# Design review: an antibody Fv against a Yersinia phage-like protein

Target, a phage-like protein from Yersinia: MADKLIRLASNCSVMASDILSVEVNCNGYIVVTTSAGKYDAEVGYGELTYQARDRLINEINKALE

Starting Fv: VH: QVQLVQSGAEVKKPGASVKVSCKASGYGILFDYIHWVRQAPGQGLEWMGRIFIRIGDTKYAPRLQDRVTMTRDTSTSTVYMELSSLRSEDTAVYYCARDRSPSPKYWGQGTTVTVSS VL: DVVMTQSPLSLPVTLGQPASISCKSSQSLLFPDGVNLLNWFQQRPGQSPRRLIYWASTRDSGVPDRFSGSGSGTDFTLKISRVEAEDVGVYYCMQSLQLPWTFGQGTRLEIK

Structure prediction before any mutation:
């Protein structure tokens, strides 16, 4: 039952199993809620916000398989 | 492919409750939202609410929040929508849908709920 | 709640001719990254809704290119360049900017 680090930003990674939710707020930020707190996830160059959210969710779902 | 299979049609009397199930097939659905949308006969679509599968977190349409409850069973990849204190105006087809940014992409086949005296 | 208003509500069209459906929102649907959170759905008789367009103008996979979406802010349009018999059904716009998500009333497209 391997857990994987999920990179949220260049200097921010969290364990997939610690992530409780991923939401997009009205200001256009991707907010990742973990047991330890909330973190913003980066939107990549050339990505739209919901593209980045979906990419992150797919990574988390795959890591938790 | 992602498939959403809903429970069968229901006939209920006013004042009863109904619980509709929606089973998702496919791997990696824990970080997904399942939405419920209903459609009364000859009418448009009404969003009822959503549930986040991993932690069971919900948001409901304000018009329905006192009567609707959404739950899930992660071991069977199934979500449930329960509507209580049924009225004749709750007669509708109830759909579950899995969102793929920014809106629902994969829809269940619909569950007809008829509320009659 | 964001109110979505479609016109026309009934749209008879000659086979092979273009069709156009208007959708107006009570507030801007513009999101901070520059997309408009406006969606178009098709519902054929007896079927579940099918997403056609998201972000106002992006066609979903498998949707024919005769469908196109345009508009921004509060005014949006769905166009079908050449109506085919399989296009019969009801078309809904929906805003996904804020909860509760809200739909337009629907436009019934028919072949005359």
């Amino acid at each position: 039952m391997a857990d994987k680090l999920i990179r949220l930003a260049s200097n921010c990674s969290v364990m997939a199993s610690d992530i409780l939710s991923v939401e997009v707020n009205c200001n256009g930020y991707i907010v990742v809620t973990t047991s330890a707190g909330k973190y913003d996830a980066e939107v990549g160059y050339g990505e739209l916000t919901y593209q980045a959210r979906d990419r992150l969710i797919n990574e988390i779902n795959k890591a938790l398989e | 492919q992602v498939q959403l299979v809903q429970s069968g049609a229901e006939v209920k009397k006013p004042g009863a409750s109904v619980k509709v199930s929606c089973k998702a097939s496919g791997y990696g659905i824990l970080f997904d939202y399942i939405h419920w949308v209903r459609q009364a006969p000859g009418q448009g679509l009404e969003w009822m609410g959503r549930i986040f599968i991993r932690i069971g977190d919900t948001k409901y349409a304000p018009r329905l929040q006192d009567r609707v409850t959404m739950t899930r069973d992660t071991s069977t990849s199934t979500v449930y929508m329960e509507l209580s204190s049924l009225r004749s105006e709750d007669t509708a087809v109830y759909y579950c849908a899995r969102d793929r940014s920014p809106s629902p992409k994969y829809w269940g086949q619909g569950t007809t709920v008829t509320v009659s005296s | 709640d964001v109110v979505m208003t479609q016109s026309p509500l009934s749209l008879p069209v000659t086979l092979g001719q273009p069709a156009s459906i208007s959708c107006k929102s009570s507030q801007s649907l513009l999101f901070p990254d520059g997309v408009n959170l406006l969606n178009w759905f098709q519902q054929r008789p007896g079927q579940s809704p099918r997403r056609l367009i998201y972000w106002a103008s992006t066609r979903d996979s498998g949707v024919p290119d005769r469908f196109s979406g345009s508009g921004s802010g509060t005014d949006f349009t769905l166009k079908i360049s050449r109506v085919e018999a399989e296009d019969v059904g009801v078309y809904y716009c929906m805003q996904s900017l804020q909860l509760p998500w809200t739909f337009g009333q629907g436009t019934r497209l028919e072949i005359k």

The site combined a helical face, including Y50, R53, D54, I57 and N61, with a strand running from L20 to V24. Target residues carry no prefix, while H: and L: mark the binder's heavy and light chains, each numbered sequentially. Nothing was tested at the bench: all structures and effects on binding were computed.

## Round 1

H:F31I and H:D32Y in CDR-H1, with L:L37G in CDR-L1, made a far poorer predicted binder than the start. H:F31 had rested between the strand and the helix residues I57, I60 and L64, H:D32 had grazed I57 and N61, and L:L37 had lain against Y50. The variant could not be placed reliably, so lost hydrophobic packing was only a possible cause. The start remained the working design.

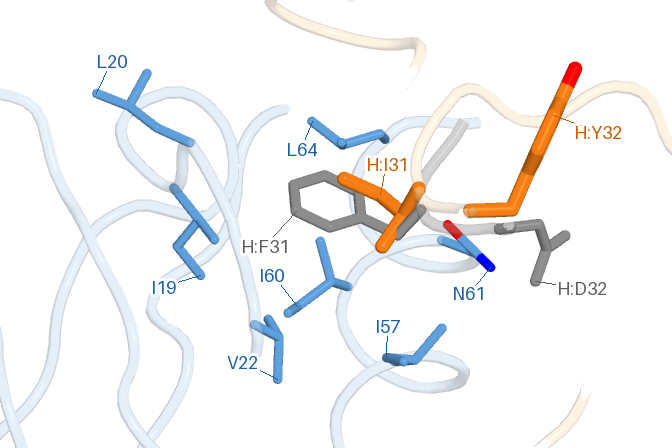
H:F31I and H:D32Y near I19, I57, N61 and L64, with old side chains gray, new ones orange and target residues blue. Dashes in these pictures mark polar contacts in a single prediction; the description keeps to bonds found in a majority of the models.

## Round 2

H:R100K in CDR-H3 left predicted binding about the same and was not kept. Arginine had only brushed D54 and N58, and lysine still brushed D54 with the same positive charge.

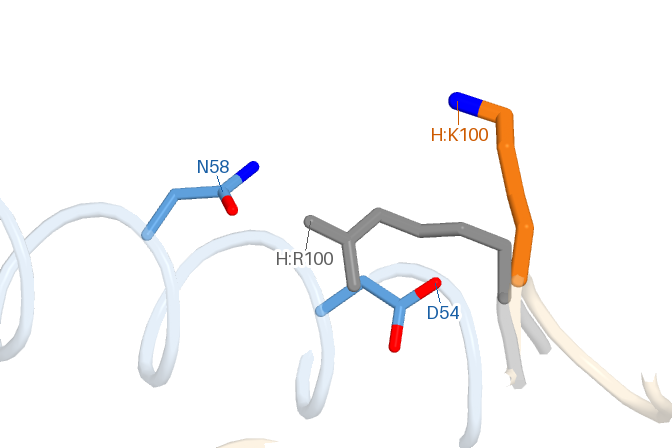
H:R100K beside D54 and N58.

## Round 3

H:F52L in CDR-H2 produced a far better predicted binder, which became the working design. Leucine packed against S21, as phenylalanine had. Elsewhere, H:R50 gained a salt bridge to E23, while H:F31 lost its V22 contact and its backbone hydrogen bond to N61, and H:S101 lost its backbone bond to D54. The smaller side chain may have fitted the strand more comfortably, but these mixed changes did not explain so large a gain.

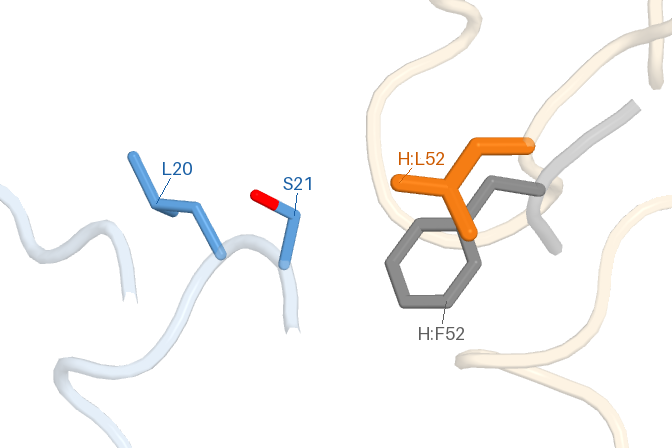
H:F52L beside L20 and S21.

## Round 4

Combining H:D32E, H:L52I and L:P32L gave a poorer predicted binder, which was set aside. The longer H:E32 reached N61 with a hydrogen bond, and H:I52 still met S21. In CDR-L1, leucine kept proline's contact with N27 but not with G28. CDR-H1 gained further contacts with V22 and N61, yet H:F31 left L64 and H:R54 lost its bond to the I19 backbone. The losses may have outweighed the gains, though no single mutation could be blamed.

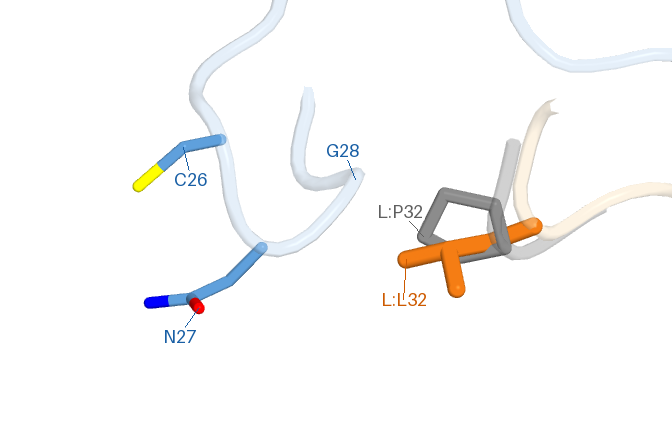
L:P32L beside C26, N27 and G28.

## Round 5

With H:D32G, H:R100K and L:D33N, the Fv was a much poorer predicted binder, and the working design stood. No dependable pose emerged. The two heavy-chain residues had made only glancing contacts, whereas L:D33 had hydrogen-bonded to both the side chain and backbone of T49. Neutral asparagine might have weakened those bonds, or glycine might have loosened CDR-H1.

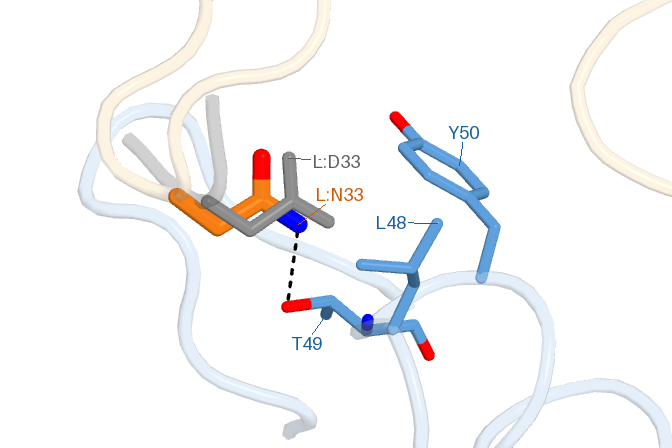
L:D33N beside L48, T49 and Y50.

## Round 6

The pair H:F31P and L:F31M was a far poorer predicted binder and was dropped. H:F31 had covered I19, L20, I57, I60 and L64, and L:F31 had sat among V24, G28, T49 and Y50. The variant's placement was too uncertain to read new contacts. Altering both hydrophobic anchors, with proline also constraining the backbone, plausibly disrupted the fit.

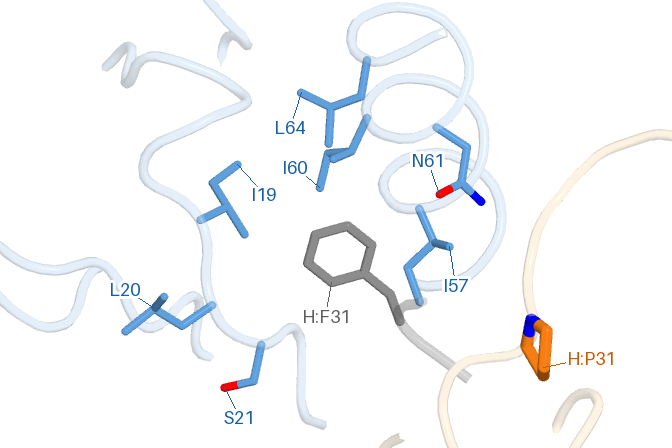
H:F31P laid onto the earlier design's pose, near I19, L20, I57, I60 and L64.

## Round 7

H:R100K, now alongside H:L52, again made no appreciable difference to predicted binding and was not adopted. Arginine's faint contact with D54 gave way to no steady contact, suggesting that the position contributed little in this pose.

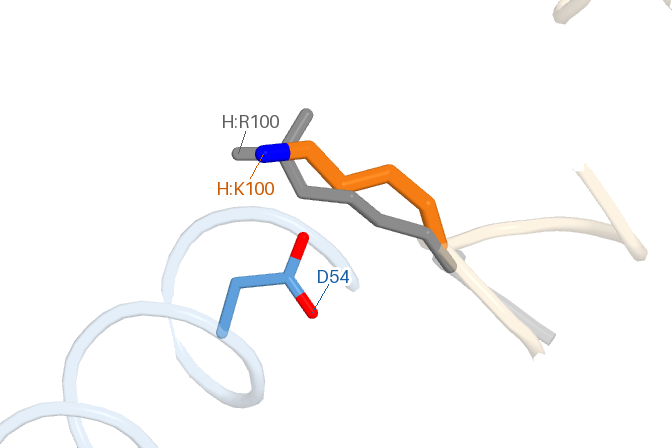
H:R100K near D54.

## Round 8

H:Y33I alone, in CDR-H1, yielded a far poorer predicted binder and was discarded. Tyrosine had hydrogen-bonded to E23, whereas isoleucine, shorter and without a hydroxyl, merely grazed R53. H:L52 also lost its packing against S21, so the tyrosine probably helped hold both loops against the strand.

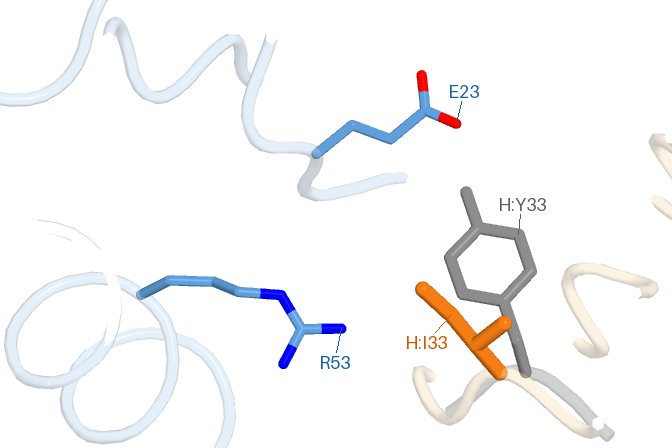
H:Y33I with E23 and R53.

## Round 9

H:S101T in CDR-H3 and L:W101S in CDR-L3 together made a better predicted binder, and both were carried forward. H:S101 had packed against Y50 and hydrogen-bonded to R53 and D54, while threonine only skimmed Y50. Its neighbour H:R100 gained a backbone bond to R53, plus packing and a salt bridge with D54. The H:R50 bridge to E23 and the L:L37 contact with Y50 were lost.

Neither L:W101 nor L:S101 touched the target steadily. Removing the bulky tryptophan may have let CDR-H3 settle differently, but the two mutations were not tested separately.

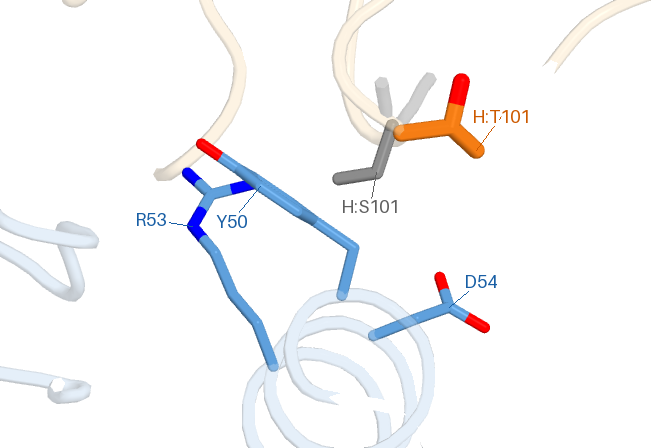
H:S101T beside Y50, R53 and D54.

## Round 10

H:Y33D, H:R100E and L:F31M resulted in a far poorer predicted binder, leaving the working design unchanged. H:Y33 had engaged E23, and H:R100 had engaged R53, D54, I57 and N58. Neither replacement held a steady contact, perhaps because acidic E23 and D54 repelled the new carboxylates. Methionine retained T49 and Y50 but lost V24 and G28. Gains elsewhere, including the restored H:R50 bridge to E23, did not compensate.

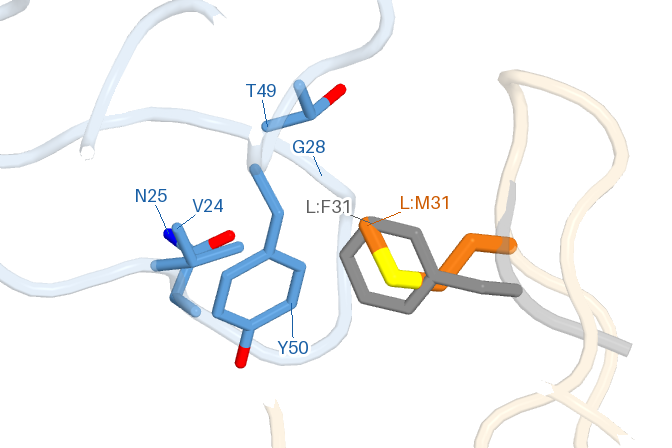
L:F31M among V24, G28, T49 and Y50.

## Round 11

The variant carrying H:K105Y in CDR-H3, L:N36S in CDR-L1 and L:T58N in CDR-L2 was a poorer predicted binder and was not retained. None of these positions touched the target steadily before or after. However, H:R100 lost its backbone bond to R53 and its packing and salt bridge with D54, suggesting an indirect effect on loop shape.

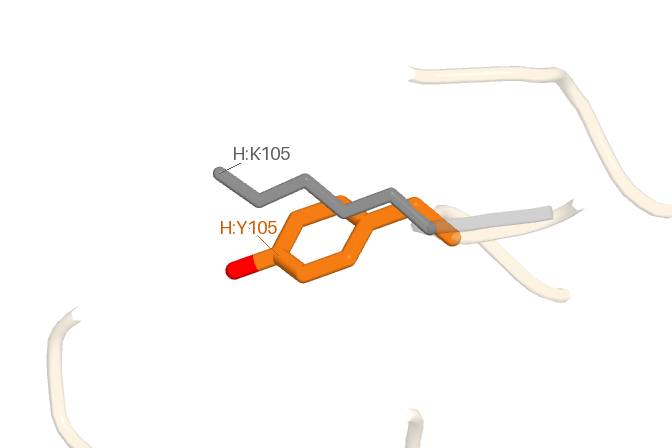
H:K105Y, with no target residue close enough to draw.

## Round 12

After H:G28Q in CDR-H1, predicted binding was essentially level, and glycine stayed. A backbone hydrogen bond to N61 became a light touch, and H:Y27 lost its packing against E65. These contacts near the helix end appeared dispensable.

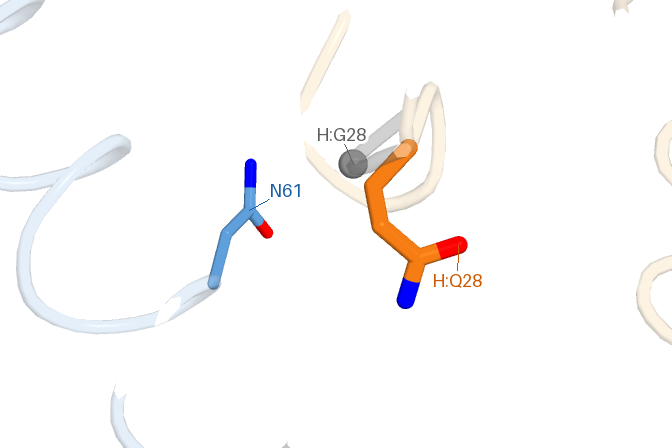
H:G28Q beside N61.

## Round 13

L:P32A gave a comparable predicted binder, so proline was retained. Proline had packed against N27 and G28, whereas the smaller alanine only brushed them and C26. Close packing at this turn seemed to add little.

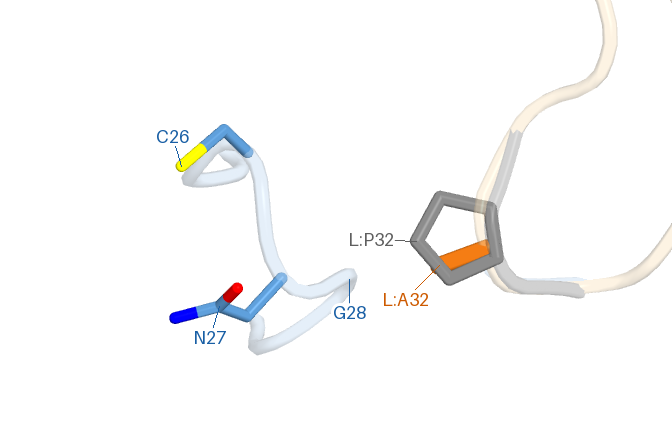
L:P32A beside C26, N27 and G28.

## Round 14

Introducing H:Y33D, H:R100Q and L:V35P made a much poorer predicted binder, which was passed over. The original residues had contacted E23, the helix around D54, and L48, respectively. No trustworthy pose showed what replaced those contacts. Losing H:Y33 was a likely contributor given round 8, although losing arginine's charge or stiffening CDR-L1 could also have mattered.

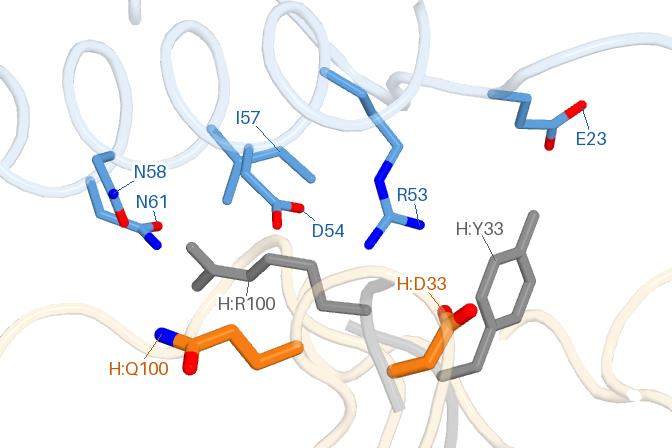
H:R100Q and H:Y33D with E23, R53, D54, I57 and N58.

## Round 15

H:F31L, H:T101S and L:V35T gave a better predicted binder, which became the working design. H:L31 kept phenylalanine's packing against S21, I57 and I60, gave up I19, L20 and L64, and made its backbone hydrogen bond to N61 instead of R53. H:L30 took over L64, and both its backbone and H:D32 bonded to N61.

The restored H:S101 made a backbone bond to D54, while H:R100 lost its D54 salt bridge and R53 bond, and H:Y33 lost its packing against E23. L:T35, similar in shape to valine, still lay against L48. A closer fit of CDR-H1 along the helix may have driven the gain, but no mutation was isolated.

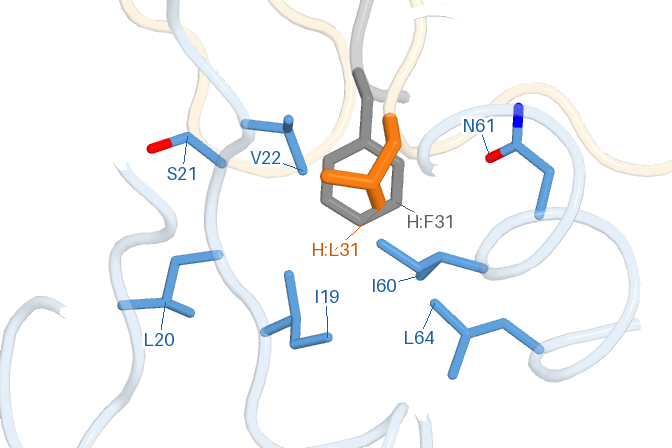
H:F31L among I19, S21, I60, N61 and L64.

## The resulting design and what the target favors

The round 15 design was the best overall and a far better predicted binder than the start. It carried H:F31L, H:F52L, L:V35T and L:W101S, and its interface was modelled with confidence.

Final Fv: VH: QVQLVQSGAEVKKPGASVKVSCKASGYGILLDYIHWVRQAPGQGLEWMGRILIRIGDTKYAPRLQDRVTMTRDTSTSTVYMELSSLRSEDTAVYYCARDRSPSPKYWGQGTTVTVSS VL: DVVMTQSPLSLPVTLGQPASISCKSSQSLLFPDGTNLLNWFQQRPGQSPRRLIYWASTRDSGVPDRFSGSGSGTDFTLKISRVEAEDVGVYYCMQSLQLPSTFGQGTRLEIK

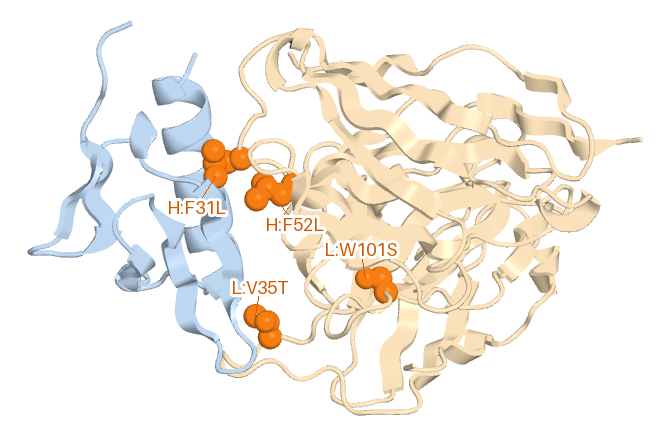
The whole final complex, with the target pale blue, the binder pale orange and side chains that differ from the start as orange spheres.

Along the strand, the predictions favored leucine over phenylalanine at H:52, against S21, and tyrosine at H:33, bonding to E23 or the V22 backbone. These were the clearest preferences, each supported by a single mutation. H:R54 added bonds to the S17 and I19 backbones.

Along the helix, they favored a hydrophobic leucine or phenylalanine at H:31 against I57 and I60, with CDR-H1 hydrogen bonds to N61. CDR-H3 supplied polar partners: acidic H:D99 for R53, and basic H:R100 and small H:S101 near D54. Around L48 to Q51, the favored designs kept aromatic L:F31 and L:W55 for packing and L:D33 for bonding to T49.

The predictions argued most directly against replacing H:Y33. Evidence from combined mutations also cautioned against new acids facing E23 or D54, proline at H:31 or L:35, and glycine at H:32 or L:37. Positions without target contacts mattered too, since changing only such positions was enough to make a poorer predicted binder.